Researcher: The target is hemolysin expression modulating protein from Gammaproteobacteria.

Target sequence: MKFIESIKDKENLQKKYLMRFRRCSSLDTLEKVFDSLRDKLSGKELDAMMSASDHRRAEITHNTLWDKVPASAWRNVK

Starting minibinder, the initial reference: SEKELEKAFERAIRILEELFKDRPEAHGMIEQIKKAYKEKDYKSFKKLLIKIYHEAEAIFGRSSPRLRHMVDDLASTIVEIIELIDQ

Backbone model:
């Protein structure tokens, strides 16, 4: 089914970018990588990268690694 | 199973109602989705879920991290629903 394949493809892209962002240990480093990728990406890949960056931003802000960011943590992520 | 589907349905509705709480123009479609589910009209139910997902993604997909996260959760929940119906 086209919808399921599209969502699963986006989820796989998000995992890929999360692994890349996990090499960043500071918000300053993360923002530089994010800005570079934002300039190069579009569509589904951009959306996946943005979601991964939000996930990693939450991890750095709370100094914790998560497979799924808790709902309450999103209050501290800009 | 029917219990798993009911749980996924309820989770999707919670997300939709929170996303669209200040957008009354979407409330009619949310009620149509509930009606299709209760009538077991799964063909319409799946189509309406995909439709409202694309509306949510267009409005909230590039918004705040919290709203973007909710749209991602909605997508995953809809995939679960479709897989449960189509298995």
């Amino acid at each position: 089914m086209k919808f399921i394949e599209s969502i699963k493809d986006k989820e796989n892209l998000q995992k890929k970018y999360l692994m890349r962002f996990r090499r960043c240990s500071s918000l300053d480093t993360l923002e530089k990588v994010f800005d570079s990728l934002r300039d190069k990406l579009s569509g589904k890949e951009l959306d996946a990268m943005m979601s991964a960056s939000d996930h990693r931003r939450a991890e750095i802000t709370h100094n914790t690694l998560w497979d799924k960011v808790p709902a309450s943590a999103w209050r501290n992520v800009k | 199973s029917e219990k798993e589907l009911e749980k996924a349905f309820e989770r999707a509705i919670r997300i939709l109602e929170e996303l669209f709480k200040d957008r009354p123009e979407a409330h009619g479609m949310i009620e149509q989705i509930k009606k299709a589910y209760k009538e077991k009209d799964y063909k319409s139910f799946k189509k309406l879920l995909i439709k409202i997902y694309h509306e949510a993604e267009a409005i909230f997909g590039r918004s705040s991290p919290r709203l973007r996260h909710m749209v991602d959760d909605l997508a995953s929940t809809i995939v679960e629903i479709i897989e449960l119906i189509d298995q």

All structures and binding outcomes here are predictions from modelled complexes, not measurements.

Binder V79 rests against target F3, I4 and I7. Is V79->F expected to increase affinity?

Modeller: No; a large decrease is expected. The binder has no reliable modelled position. Phenylalanine is probably too bulky for valine's place against this hydrophobic patch.

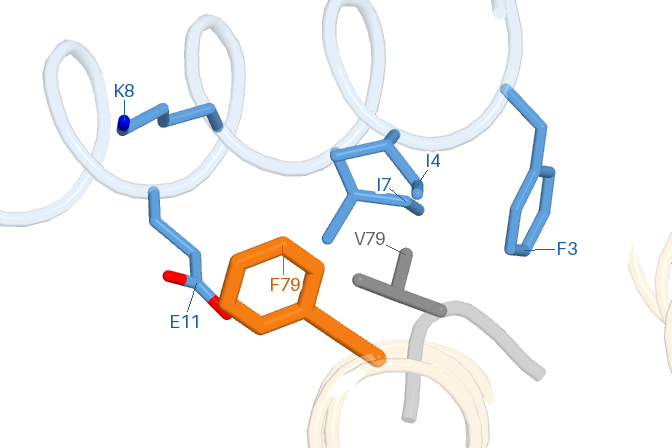
V79->F beside target F3, I4 and I7, with the old side chain gray, the new one orange and target residues blue. In every panel, a dashed line is a polar contact in that particular model; the description keeps to bonds found in a majority of the models.

Researcher: Binder R62 forms a salt bridge with target D47, and binder A75 touches target I7. What's the predicted outcome of R62->A/A75->R?

Modeller: A large reduction, again without a trustworthy placement. Removing the bridge or crowding a long, charged side chain against target I7 could each be responsible.

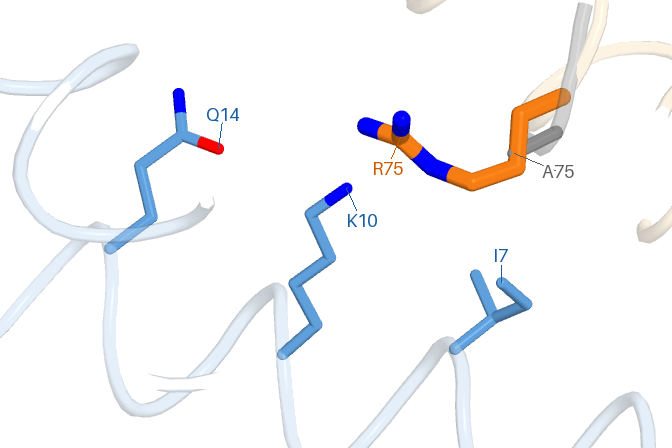
A75->R near target I7, K10 and Q14.

Researcher: Binder R68 lies against target M50 and bridges to target D54. Which direction does predicted binding move with R68->I?

Modeller: Downward. Isoleucine keeps no consistent target contact. Binder H69 and D72 find new hydrogen bonds, but these apparently cannot replace arginine's reach and positive charge.

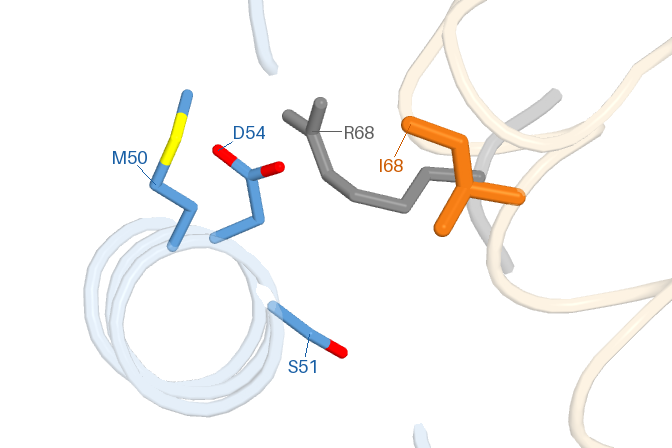
R68->I near target M50, S51 and D54.

Researcher: Binder I82 meets target F3 and I4. Does I82->L leave predicted binding unchanged?

Modeller: Yes, essentially unchanged, so the reference stays. Leucine keeps both contacts and adds target M1. Similar size and hydrophobicity seem sufficient here.

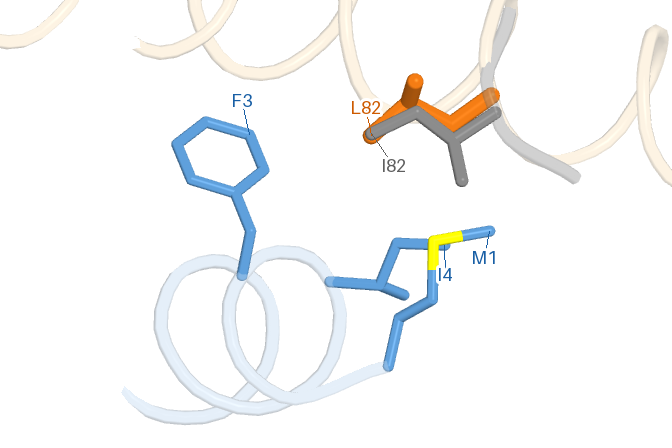
I82->L beside target M1, F3 and I4.

Researcher: Binder Y53 sits against target F3 and I7, while binder D86 has no regular partner. Say whether Y53->W/D86->P raises predicted binding.

Modeller: It doesn't; it lowers it sharply. Tryptophan keeps tyrosine's partners and proline stays unengaged, but contacts with target K68, W74 and K78 are lost elsewhere. The larger ring might shift the binder, or proline might disturb the end of its fourth helix.

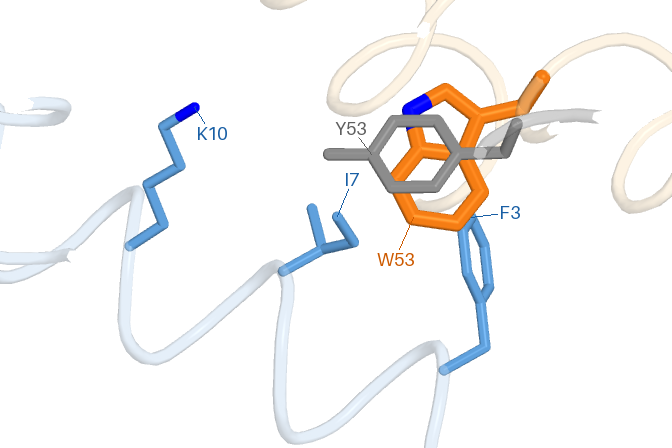
Y53->W beside target F3, I7 and K10.

Researcher: Binder P65 nestles against target D54, W74, V77 and K78. Is P65->L expected to increase affinity?

Modeller: No; a decrease is expected. Leucine loses target K78, and binder R66 leaves target W74. Binder R68 gains hydrogen bonds while binder D72 loses its bond to target S51. Proline's compact, rigid ring may seat this end of the fourth helix better.

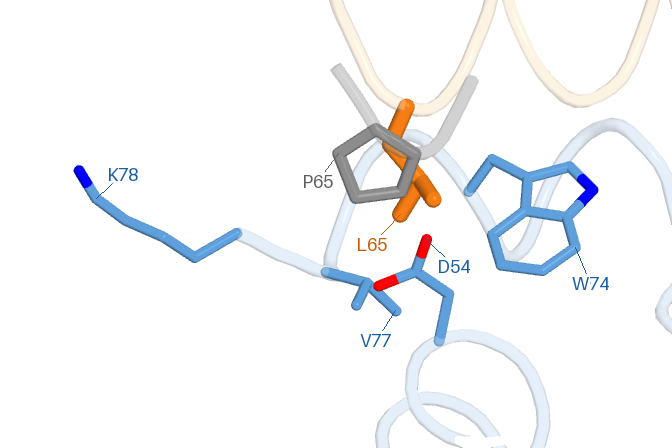
P65->L among target D54, W74, V77 and K78.

Researcher: Binder A75 touches target I7. What's the predicted outcome of A75->G?

Modeller: No meaningful shift, and alanine stays. Glycine only grazes target F3 and I7, suggesting that alanine's methyl group contributes little.

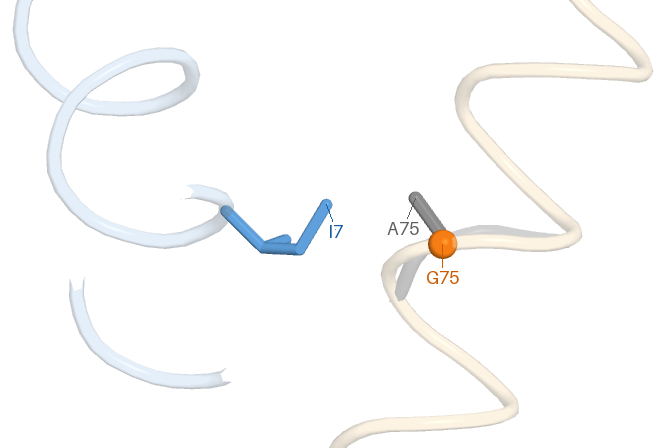
A75->G beside target I7.

Researcher: Binder D73 forms a salt bridge with target K68. Which direction does predicted binding move with D73->E?

Modeller: Upward, and this design becomes the reference. The contacts don't explain why: glutamate has no persistent partner in this model, binder P65 and R66 lose target W74, and P65 also loses target K78. Glutamate keeps the charge and generally favors helices more than aspartate, which might help.

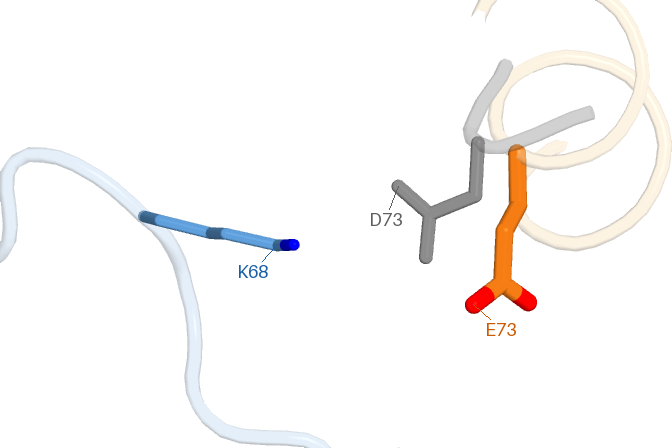
D73->E near target K68.

Researcher: Binder I82 still meets target F3 and I4. Does I82->M leave predicted binding unchanged?

Modeller: Yes, about unchanged, so isoleucine stays. Methionine reaches the same partners. As with leucine, hydrophobic character seems to matter more than exact shape.

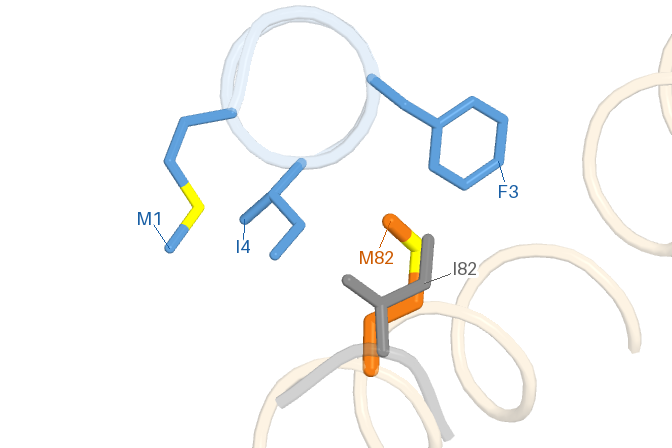
I82->M beside target M1, F3 and I4.

Researcher: Binder E57 sits near the similarly negative target D47, and binder H69 rests on and hydrogen-bonds to target W74. Say whether E57->F/H69->F raises predicted binding.

Modeller: It does, and both edits join E73 in the reference. Binder F57 lies against target D47, and binder F69 against target V69, A71 and W74. Binder P65 and R66 regain target W74, though binder R62 loses target G43, L46 and M50. Relieved repulsion and broader hydrophobic contact are both plausible reasons, but neither edit is tested alone.

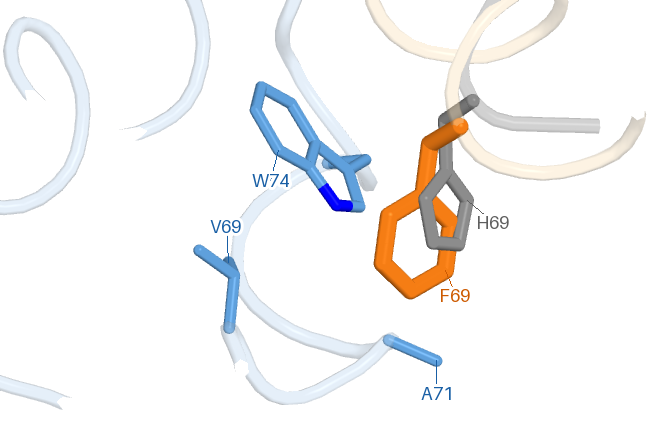
H69->F beside target V69, A71 and W74.

Researcher: Binder H54 only brushes target F3, and binder R66 leans on target W74. Is H54->N/R66->Y expected to increase affinity?

Modeller: No; no real change is expected, and neither edit is kept. Asparagine has no lasting contact, tyrosine still meets target W74, and binder F69 loses target V69. A ring may cover tryptophan about as well as arginine does.

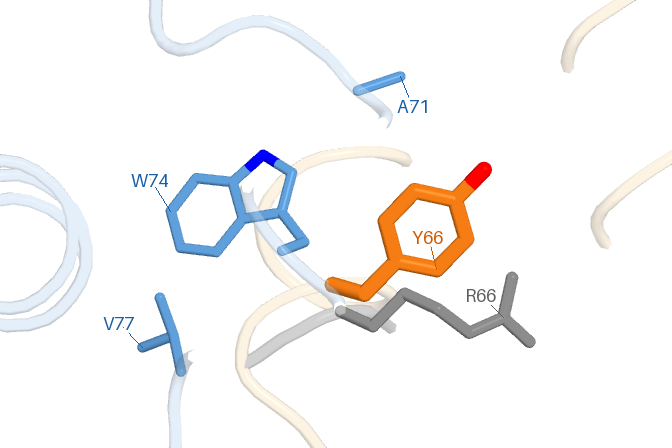
R66->Y near target A71, W74 and V77.

Researcher: Binder R68 now touches target M50 and S51 and bridges to target D54, while binder A75 touches target I7. What's the predicted outcome of R68->I/A75->V?

Modeller: A large reduction. Isoleucine only skims target S51 and D54. Valine meets target F3 and I7, but binder V79 loses target F3, and binder D72 loses its bridge to target K10. R68->I alone hurt an earlier reference; valine may add crowding, though its share is uncertain.

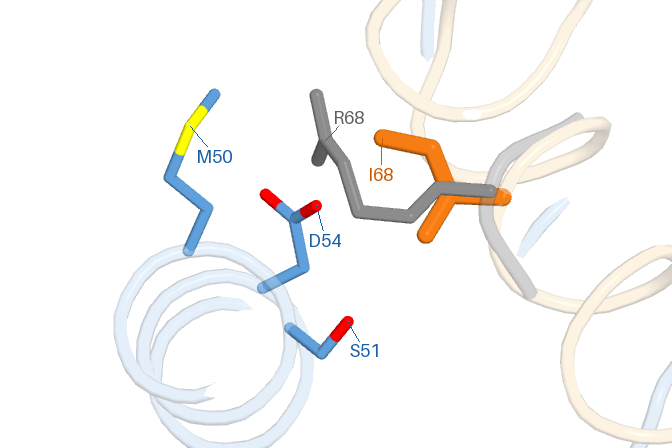
R68->I near target M50, S51 and D54.

Researcher: Binder R68 has those same partners, and binder S76 hardly reaches target E11. Which direction does predicted binding move with R68->E/S76->A?

Modeller: Steeply downward. Glutamate puts a negative charge beside target D54, while alanine remains as marginal as serine. Binder F69 loses target A71, and binder D72 its hydrogen bond to target S51. Turning attraction into repulsion is the likelier cause, though the edits come together.

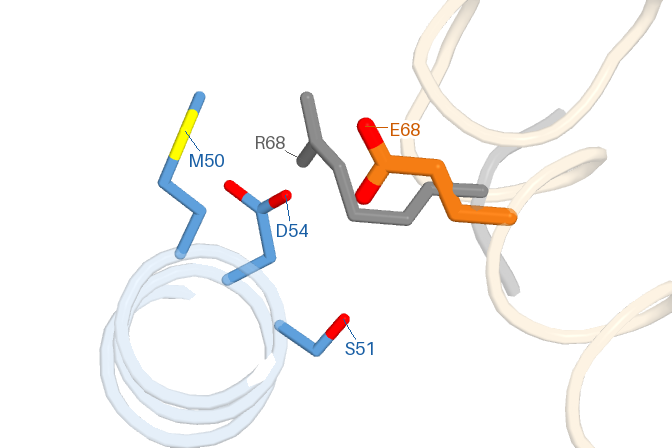
R68->E near target M50, S51 and D54.

Researcher: Binder A75 still touches target I7. Does A75->G leave predicted binding unchanged in this reference?

Modeller: Yes, effectively unchanged, and alanine stays. Glycine again makes only faint contact with target F3 and I7, so either small residue seems to fit.

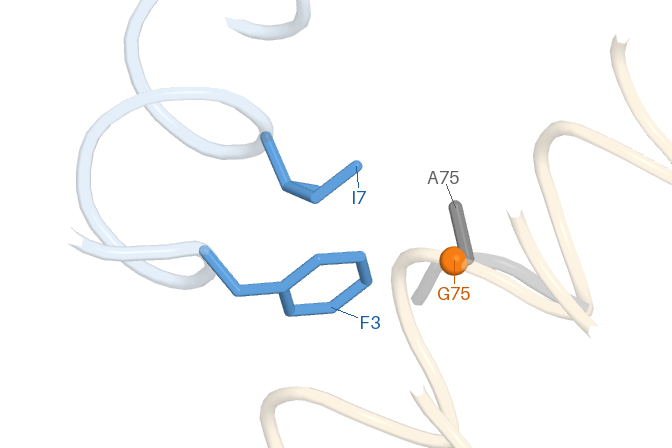
A75->G near target F3 and I7.

Researcher: Binder G61, in a loop, has no regular target contact. Say whether G61->M raises predicted binding.

Modeller: It doesn't; binding is flat, so glycine stays. Methionine reaches target D47 and binder R62 gains target L46, while binder R68 loses target S51. A hydrophobic side chain probably gains little against a charged aspartate.

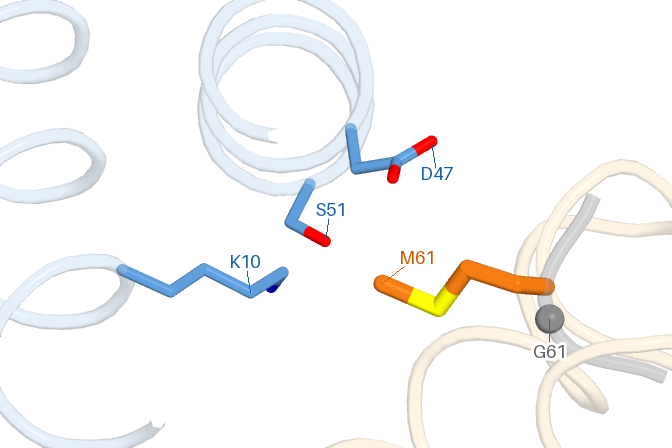
G61->M near target K10, D47 and S51.

Researcher: Binder P65 touches target D54, W74, V77 and K78, and in the current reference binder E73 bridges to target K68. Is P65->E/E73->L expected to increase affinity?

Modeller: No; a decrease is expected. Binder E65 bridges to target R57 and keeps target W74 and V77, but loses target K78 and brings like charge near target D54. Leucine finds no stable partner. Losing proline, adding repulsion or removing the bridge to target K68 could each contribute.

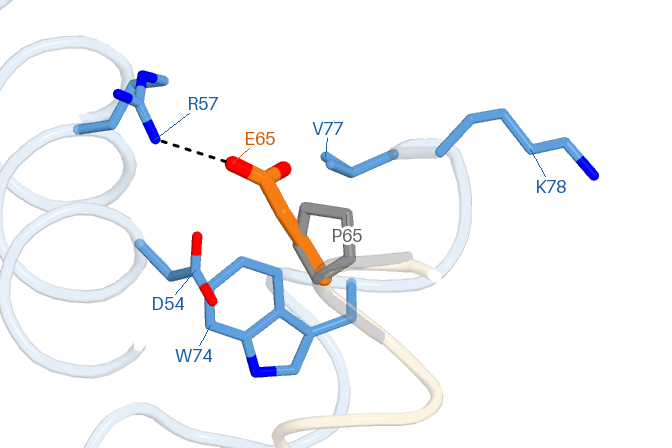
P65->E among target D54, R57, W74, V77 and K78.

Researcher: Which design is best overall, and what does this target want from a binder?

Modeller: The reference carrying E57->F/H69->F/D73->E, which has a confidently modelled interface and is predicted to bind better than the start: SEKELEKAFERAIRILEELFKDRPEAHGMIEQIKKAYKEKDYKSFKKLLIKIYHEAFAIFGRSSPRLRFMVDELASTIVEIIELIDQ

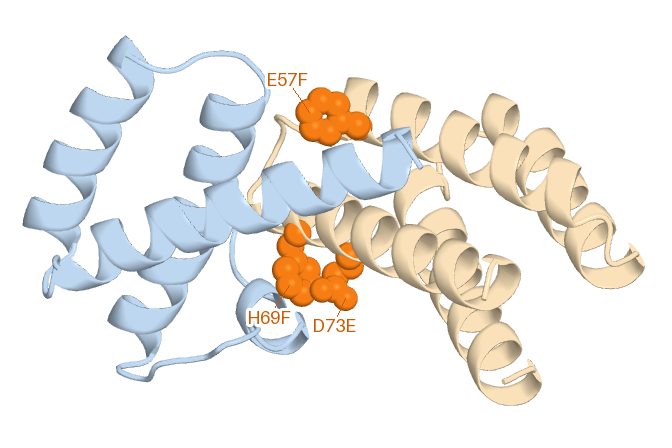
The whole final complex, with the target pale blue, the binder pale orange and side chains that differ from the start as orange spheres.

The predictions favor hydrophobic cover for target F3, I4 and I7, supplied by binder I50, Y53, A75, I78, V79 and I82. Binder position 79 prefers valine to bulky phenylalanine, position 75 accepts alanine or glycine, and position 82 accepts isoleucine, leucine or methionine.

Around target W74, they favor compact binder P65, arginine or tyrosine at binder position 66, and binder F69. That phenylalanine is supported only together with binder F57, which replaces an acid beside target D47.

Elsewhere they favor complementary charges, most clearly binder R68 against target D54. Binder E73 does better than aspartate near target K68. The final model also pairs binder R62 with target D47, binder D72 with target K10, and binder E83 with target K8, though none of these is tested alone.

The predictions argue against replacing binder R68 or P65 and against enlarging binder V79. Less certainly, since the evidence comes from paired edits, they discourage acids near target D47 or D54, larger residues at binder positions 53 and 75, and proline at binder position 86.